# Antibody Fv variants against a Bremerella YdhG-like protein

Target, a YdhG-like domain-containing protein from Bremerella (possibly a single domain of it): MGNRRPSGVFSPKDLLADFPLSVRDTAQSLRKLVKEAVPDVREKAYPGWRIIGYRQSFYFAFIQPKADHVRLGFQWGTRLPDEEGLLEGEELSHIRYVPFESALDIPVDSITRLVQYASCHK

Starting Fv, with VH and VL each numbered sequentially: VH: EVQLQQSGVELVRAGSSVKMSCKASGYTFTKYAYNWVKQRPGQGLEWIGYNNVFFELIAYNEKFKGKTTLTVDKSSSTAYMQLRSLTSEDSAVYFCARTDLDPNGDVMDYWGQGTTLTVSS VL: DIQMTQIPSSLSASLGDRVSISCRASQDIYKYLNWYQQKPDGTIKLLIYFASNLHSGVPSRFSGSGSGTDYSLTISNLEQEDIATYFCQQNFGQPPTFGGGTKLEIK

A model of the two together, with the target as the first chain:
Amino acid sequence: MGNRRPSGVFSPKDLLADFPLSVRDTAQSLRKLVKEAVPDVREKAYPGWRIIGYRQSFYFAFIQPKADHVRLGFQWGTRLPDEEGLLEGEELSHIRYVPFESALDIPVDSITRLVQYASCHK
Amino acid sequence: EVQLQQSGVELVRAGSSVKMSCKASGYTFTKYAYNWVKQRPGQGLEWIGYNNVFFELIAYNEKFKGKTTLTVDKSSSTAYMQLRSLTSEDSAVYFCARTDLDPNGDVMDYWGQGTTLTVSS
Amino acid sequence: DIQMTQIPSSLSASLGDRVSISCRASQDIYKYLNWYQQKPDGTIKLLIYFASNLHSGVPSRFSGSGSGTDYSLTISNLEQEDIATYFCQQNFGQPPTFGGGTKLEIK
């Protein structure tokens, strides 16, 4: 019997429980990456938007699990330096994102730099 | 202060389309999401979809996909809903409602006055 | 879809009474449960959000409680302006769904 969560507080784990294992593993790896990149970051799951959001002085990033992949989104993504061409979402006005099909696909150093830059630049 | 002013009563023929508006005032339009809700006479409330302007996400109730298009105009602080291929089943009052994005608060905290749509055959 | 069962469908009470309205979800909604008031003229206002938080400007005679699948709205000391239909709504799952409503009348 797995660990049943008490009623009350909705968590990132609660959100991710509705997704396939590969998506959960990828999202959990991204969660760890963001929290390590920005140690005092606030993390919140939004069940209505089906994202995990990240805020420090301002809201700067989110993790969006999908049926078969995960997006790491940046609220002010048009302002990010993207010398490696990782960002997608040209149809969006401010948001850009990087899609990942597995945790093994995450270029940790490059993504860490994007997350750190995004946390400081609106 | 916070207001959502919806467009007026619509009387339209079956088979046509209608586009309703929801004009926001008293706050920063782009920090919120805009929901649309249907109420048929004597019926409960049915969520149609949202346009989350802040996170740039649009979602539809599966029942309304193909029937409905949600858009916004940031310059006029106005949300829009278009209904197409109208039938008598679309006759209803349609509400817009904004969603606050703060903690605990994916909630429809302010509602427009509603737009009554009557579809004639 | 998450089913919201709201009882009673109608309610008749006297001025000054205390009444409660029940709302049950078909699964845990983690307190993402809101209450709305629809006046006879059709206008809709938020009363309670996240199960128990009073929205700004709502009289303290309104209160909400519950967790898991079971929630309630309580109105104490009923006043004439409380004549309305009340709806619960979950905003946990997609699509958000409403209870069937409770029409409150003053006898």

All structures, and all gains, losses and ties reported here, are computational estimates rather than measurements.

## VH Phe55Tyr

VH Phe55Tyr, in CDR-H2, scored level with the starting design, which remained the running best. Phenylalanine packed against target Ile51, and tyrosine also reached Trp49 and Phe62. The added hydroxyl formed no hydrogen bond to the target, suggesting that either ring suited this hydrophobic patch.

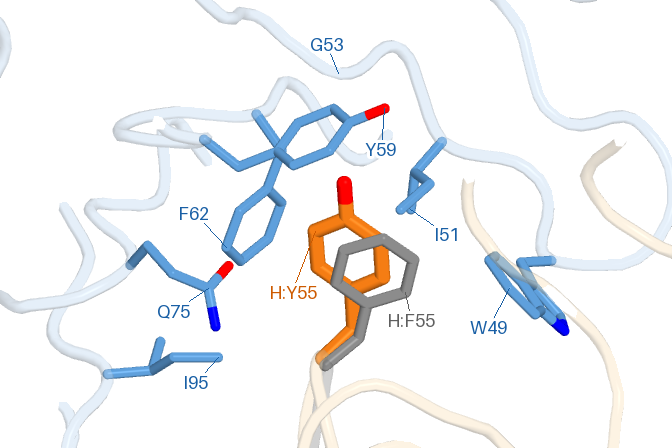
VH Phe55Tyr near target Trp49, Ile51 and Phe62, with the old side chain in gray, the new one in orange and target residues in blue. These views use one predicted model apiece and draw its polar contacts as dashes; only those that persist from model to model count as bonds in the text.

## VL Tyr30Leu

Predicted affinity was essentially unchanged by VL Tyr30Leu in CDR-L1, and the mutation was not kept. Tyrosine lay against target Val9, Phe10 and Asp14, whereas leucine only grazed Asp14. New contacts, from VH Leu57 to target Ile51 and from VL Tyr32 to the Phe10 backbone, may have offset the loss.

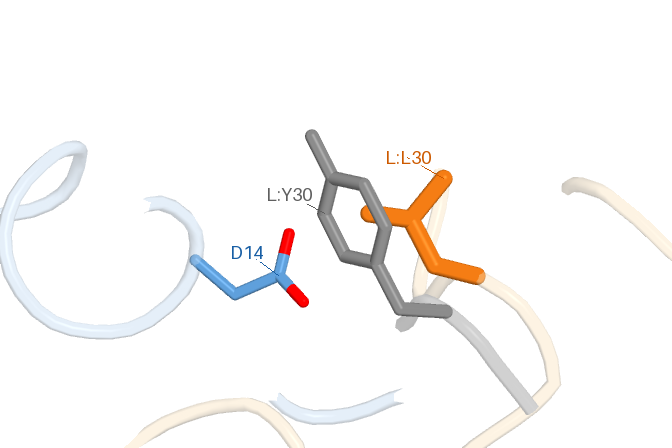
VL Tyr30Leu beside target Asp14, with the old binder superimposed on the new pose.

## VH Val107Ala

VH Val107Ala, in CDR-H3, scored above the starting design and became the running best. Neither side chain made lasting contact with the target, but VH Asp102 gained a salt bridge to target Arg55. The smaller residue may have acted indirectly, by letting the loop settle differently.

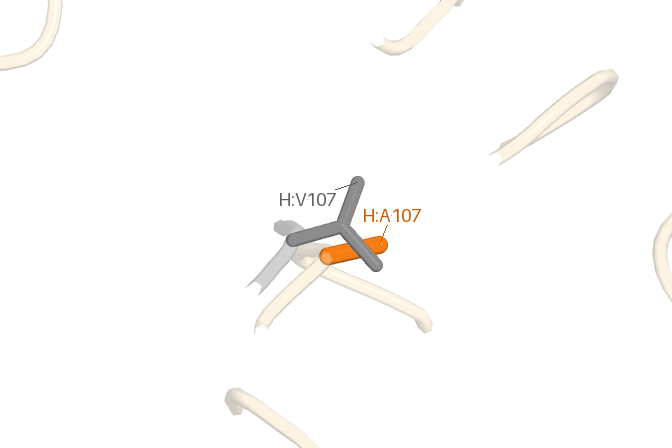
VH Val107Ala, with no target residue close enough to be drawn.

## VH Ala33Asp/Asn52Met/Pro103Leu and VL Tyr30Trp

The calculation disfavored VH Ala33Asp/Asn52Met/Pro103Leu with VL Tyr30Trp. VH positions 33 (CDR-H1) and 52 (CDR-H2) still packed against target Trp49, while position 103 lost a marginal contact with Lys44. VL Trp30 extended its position's reach from target Phe10 to Val9 and Asp14. A charged aspartate against the Trp49 indole may have been costly, but no mutation was isolated.

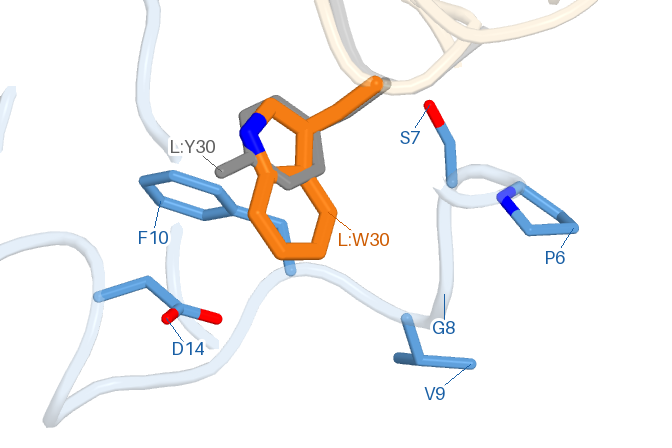
VL Tyr30Trp near target Val9, Phe10 and Asp14.

## VH Leu57Trp/Leu101Gly/Asp102Gly and VL Lys31Arg

Predicted affinity fell sharply with VH Leu57Trp/Leu101Gly/Asp102Gly and VL Lys31Arg, and the complex could not be modelled reliably. In the running best, VH Leu101 packed against target Trp49 and VH Asp102 paired with Arg55, while VH Leu57 and VL Lys31 made only glancing contacts. Consecutive glycines removed both CDR-H3 side chains and probably loosened the loop, although the other mutations may have contributed.

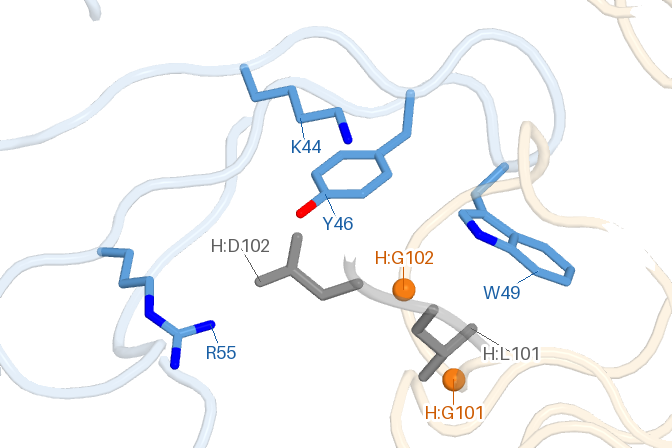
VH Leu101Gly/Asp102Gly near target Lys44, Tyr46, Trp49 and Arg55, with the variant superimposed on the earlier pose.

## VH Asp106Thr

VH Asp106Thr, in CDR-H3, scored below the running best. Aspartate hydrogen-bonded to target Trp49, which threonine hardly reached. VH Glu56 also lost hydrogen bonds to target Ser93 and His94. A carboxylate was probably the better partner for the indole NH.

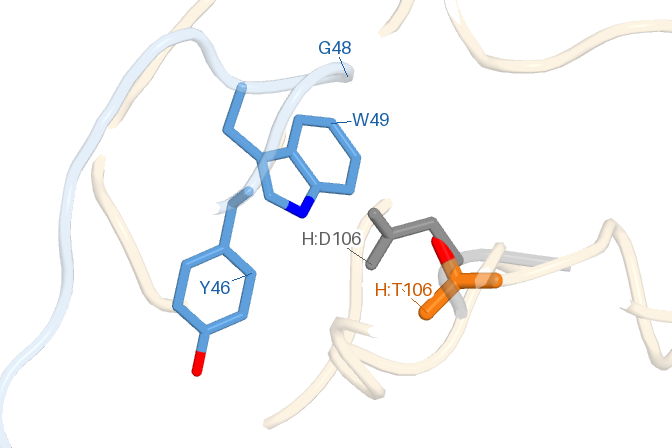
VH Asp106Thr near target Tyr46, Gly48 and Trp49.

## VH Thr99Val/Leu101Pro and VL Gln94Thr/Pro95Val

Combining VH Thr99Val/Leu101Pro in CDR-H3 with VL Gln94Thr/Pro95Val in CDR-L3 was strongly disfavored. Both VH positions still packed against target Trp49, and VL position 95 stayed out of contact. The shorter VL Thr94 lost glutamine's hydrogen bond to the target Gly48 backbone. The pose shifted, and CDR-H2 gave up contacts with target Gln75 and Ser93. No single mutation could be held responsible.

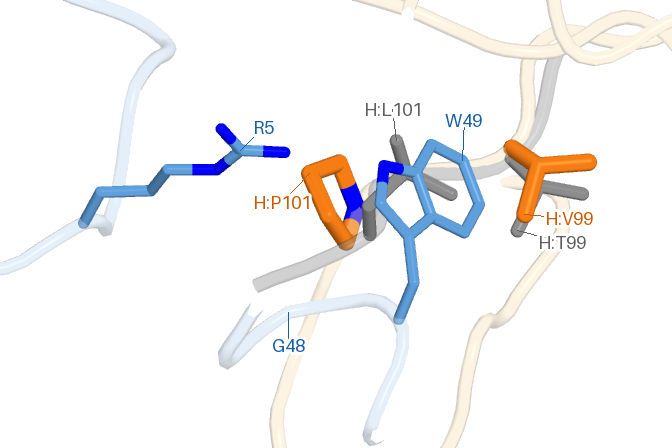
VH Thr99Val/Leu101Pro near target Arg5, Gly48 and Trp49, with the old binder superimposed on the new pose.

## VH Ala33Pro

With VH Ala33Pro, predicted affinity fell. Proline packed against target Trp49 as alanine had, but the salt bridge from VH Asp102 to target Arg55 disappeared. Its ring may have been too bulky or too restrictive for the backbone at this site.

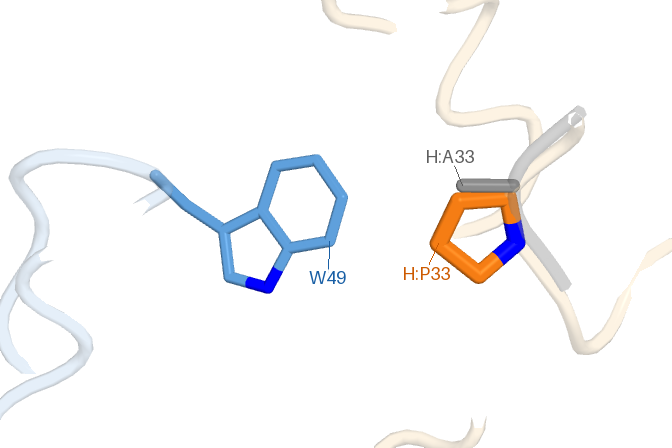
VH Ala33Pro beside target Trp49.

## VH Pro103Lys

Predicted affinity rose with VH Pro103Lys in CDR-H3, and this variant became the running best. Proline had brushed target Lys44, whereas lysine made no persistent contact, and VH Asp102 lost its salt bridge to target Arg55. These contacts did not explain the gain.

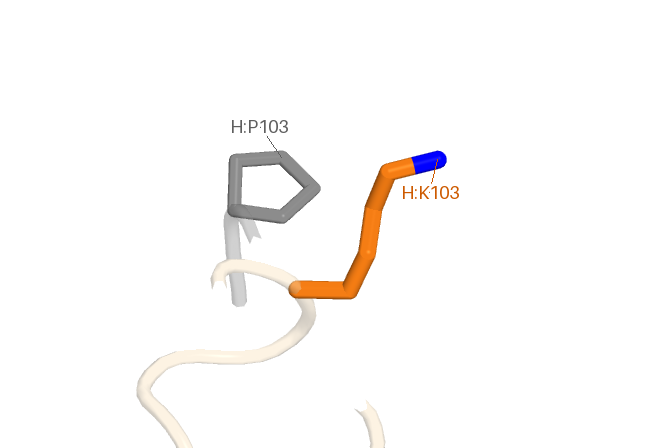
VH Pro103Lys, with no target residue close enough to be drawn.

## VH Tyr32His/Leu101Pro/Asn104Asp and VL Pro95Val

The calculation favored VH Tyr32His/Leu101Pro/Asn104Asp with VL Pro95Val, and all four mutations were carried forward. VH Leu101 had by now been packing against target Tyr46 and Tyr59. Proline packed against Tyr46 and Trp49, and its backbone hydrogen-bonded to Lys44 and Tyr46. VH Asp104 lay at the edge of contact with target Lys44, while VH position 32 and VL position 95 stayed clear of the target. Elsewhere, VH Phe55 reached target Tyr46, VH Leu57 met Ile51, and the VH Asp102 salt bridge returned.

Proline may have held CDR-H3 in a complementary shape. However, VH Leu101Pro and VL Pro95Val had both appeared in a strongly disfavored variant, so any benefit probably depended on the accompanying residues.

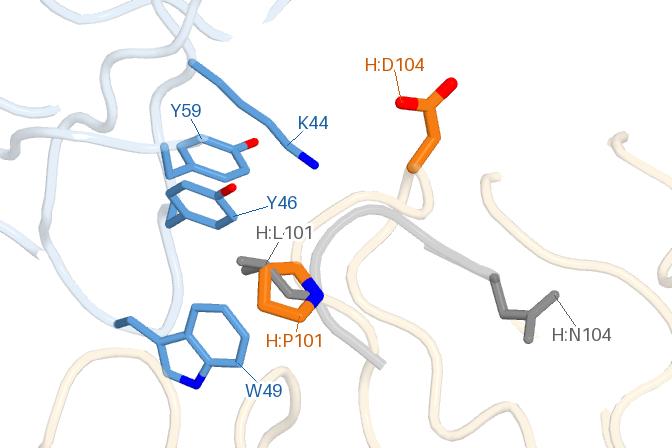
VH Leu101Pro/Asn104Asp near target Lys44, Tyr46, Trp49 and Tyr59.

## VH Ala33Met/Tyr50Ala/Phe54Tyr/Pro101Ser

VH Ala33Met/Tyr50Ala/Phe54Tyr/Pro101Ser scored far below the running best. VH Met33 still packed against target Trp49, but VH Ala50 scarcely did. VH Ser101 lost proline's packing and backbone hydrogen bonds, retaining only a slight touch on target Tyr46. VH Tyr54 stayed against target Tyr59 and Gln75 but lost a backbone hydrogen bond to His94. Removing two rings from around Trp49 plausibly outweighed the new contacts, which included a salt bridge from VH Asp104 to target Lys44.

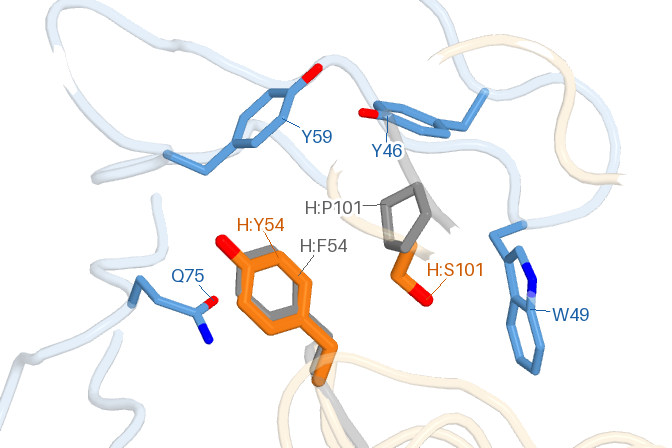
VH Phe54Tyr/Pro101Ser near target Tyr46, Trp49, Tyr59 and Gln75.

## VH Tyr50Lys/Asn52Gln/Phe54Gly and VL Phe92Val

A large fall in predicted affinity followed VH Tyr50Lys/Asn52Gln/Phe54Gly with VL Phe92Val. VH Lys50 traded packing on target Trp49 for a hydrogen bond to the Gly48 backbone, while VH Gln52 stayed against Trp49. VH Gly54 lost the packing on target Tyr59 and Gln75, along with its backbone hydrogen bonds. VL Val92 kept target Phe10, lost Pro47 and gained a backbone hydrogen bond to Arg50. The new polar contacts apparently could not replace three aromatic side chains.

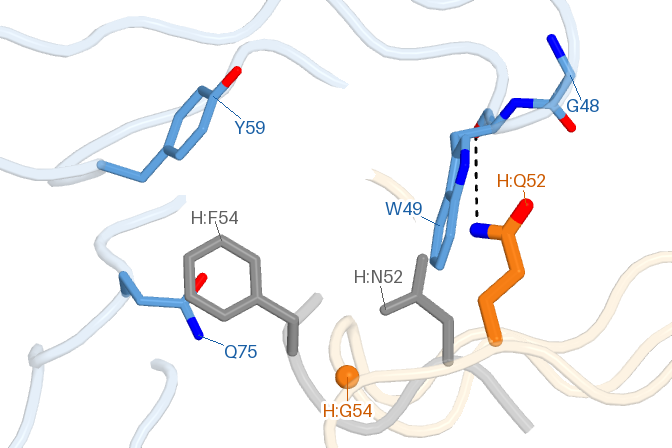
VH Asn52Gln/Phe54Gly near target Gly48, Trp49, Tyr59 and Gln75.

## VH Glu56Tyr

VH Glu56Tyr, in CDR-H2, was disfavored. Glutamate packed along the target loop from Leu92 to Ile95, hydrogen-bonding to the backbone of Ser93, His94 and Ile95 and to the serine and histidine side chains. Tyrosine retained only the packing on Leu92. A carboxylate can accept hydrogen bonds from several directions, which probably suited this loop better than a phenol did.

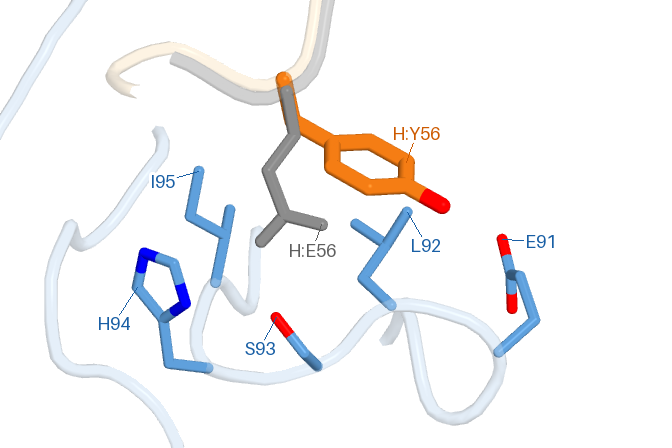
VH Glu56Tyr beside the target loop from Glu91 to Ile95.

## VH Phe54Ile/Glu56Asp and VL Tyr30Ile/Tyr32Lys

VH Phe54Ile/Glu56Asp with VL Tyr30Ile/Tyr32Lys scored far below the running best and gave no dependable model of the complex. The mutations removed rings that had packed against target Tyr59 and Gln75 (VH Phe54), Phe10 (VL Tyr30) and Pro47 (VL Tyr32). Aspartate preserved the charge at VH position 56 but may have been too short to reach the target loop. The individual effects could not be separated.

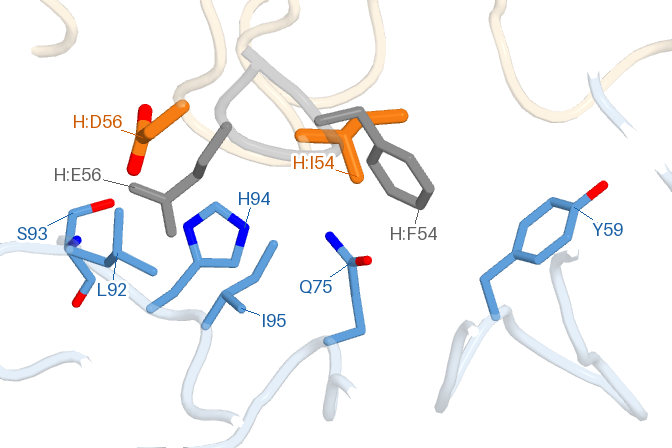
VH Phe54Ile/Glu56Asp near target Tyr59, Gln75 and Leu92 to Ile95, with the variant superimposed on the earlier pose.

## VH Ala33Leu

VH Ala33Leu lowered predicted affinity. Leucine still packed against target Trp49, and VH Asp106 gained packing there, but VH Asn52 lost it. VH Asp106 also lost the salt bridge it had by then formed with target Lys44, and VH Leu57 left Ile51. Every larger residue tried at position 33 occurred in a disfavored variant, suggesting limited room beside the indole.

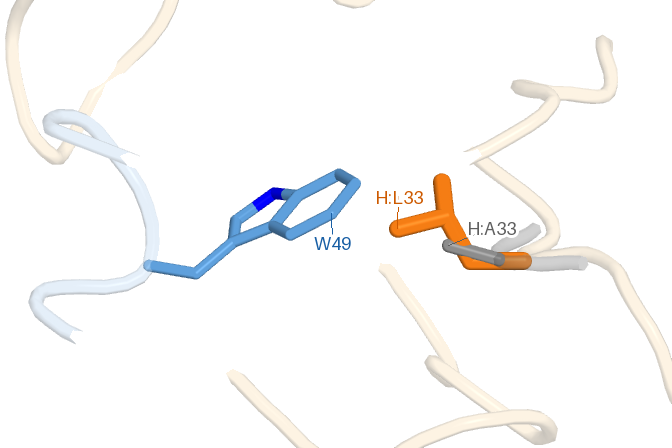
VH Ala33Leu beside target Trp49.

## Final design and interface preferences

The best design overall carried VH Tyr32His/Leu101Pro/Pro103Lys/Asn104Asp/Val107Ala and VL Pro95Val. It scored far above the starting design, and its interface was modelled with confidence.

Final Fv: VH: EVQLQQSGVELVRAGSSVKMSCKASGYTFTKHAYNWVKQRPGQGLEWIGYNNVFFELIAYNEKFKGKTTLTVDKSSSTAYMQLRSLTSEDSAVYFCARTDPDKDGDAMDYWGQGTTLTVSS VL: DIQMTQIPSSLSASLGDRVSISCRASQDIYKYLNWYQQKPDGTIKLLIYFASNLHSGVPSRFSGSGSGTDYSLTISNLEQEDIATYFCQQNFGQVPTFGGGTKLEIK

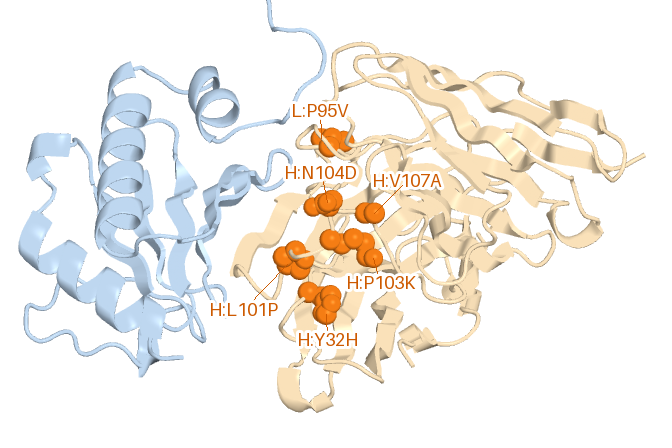
The final complex, with the target in pale blue, the binder in pale orange and side chains that differ from the start as orange spheres.

The predictions favored close packing around target Trp49, with a small alanine at VH position 33 alongside VH Tyr50, Asn52, Thr99 and Pro101. VH Phe55 covered the adjoining hydrophobic patch, where tyrosine had scored equally well. Aromatic residues also met target Tyr59 and Gln75 (VH Phe54) and Phe10 and Pro47 (VL Tyr30, Tyr32 and Phe92), although leucine was tolerated at VL position 30.

Single mutations supported carboxylates at two VH positions: Glu56, facing the target loop from Ser93 to Ile95, and Asp106, which finally paired with target Lys44. VH Asp102 paired with target Arg55, although one gain occurred despite the loss of that bridge. The calculation also favored VH Lys103 and Ala107, neither of which made steady contact, so CDR-H3 conformation may matter as well.

The predictions argued against enlarging VH position 33 or replacing the carboxylates at VH positions 56 and 106. On the weaker evidence of combined mutations, they also disfavored consecutive glycines in CDR-H3 and the removal of several interface rings at once.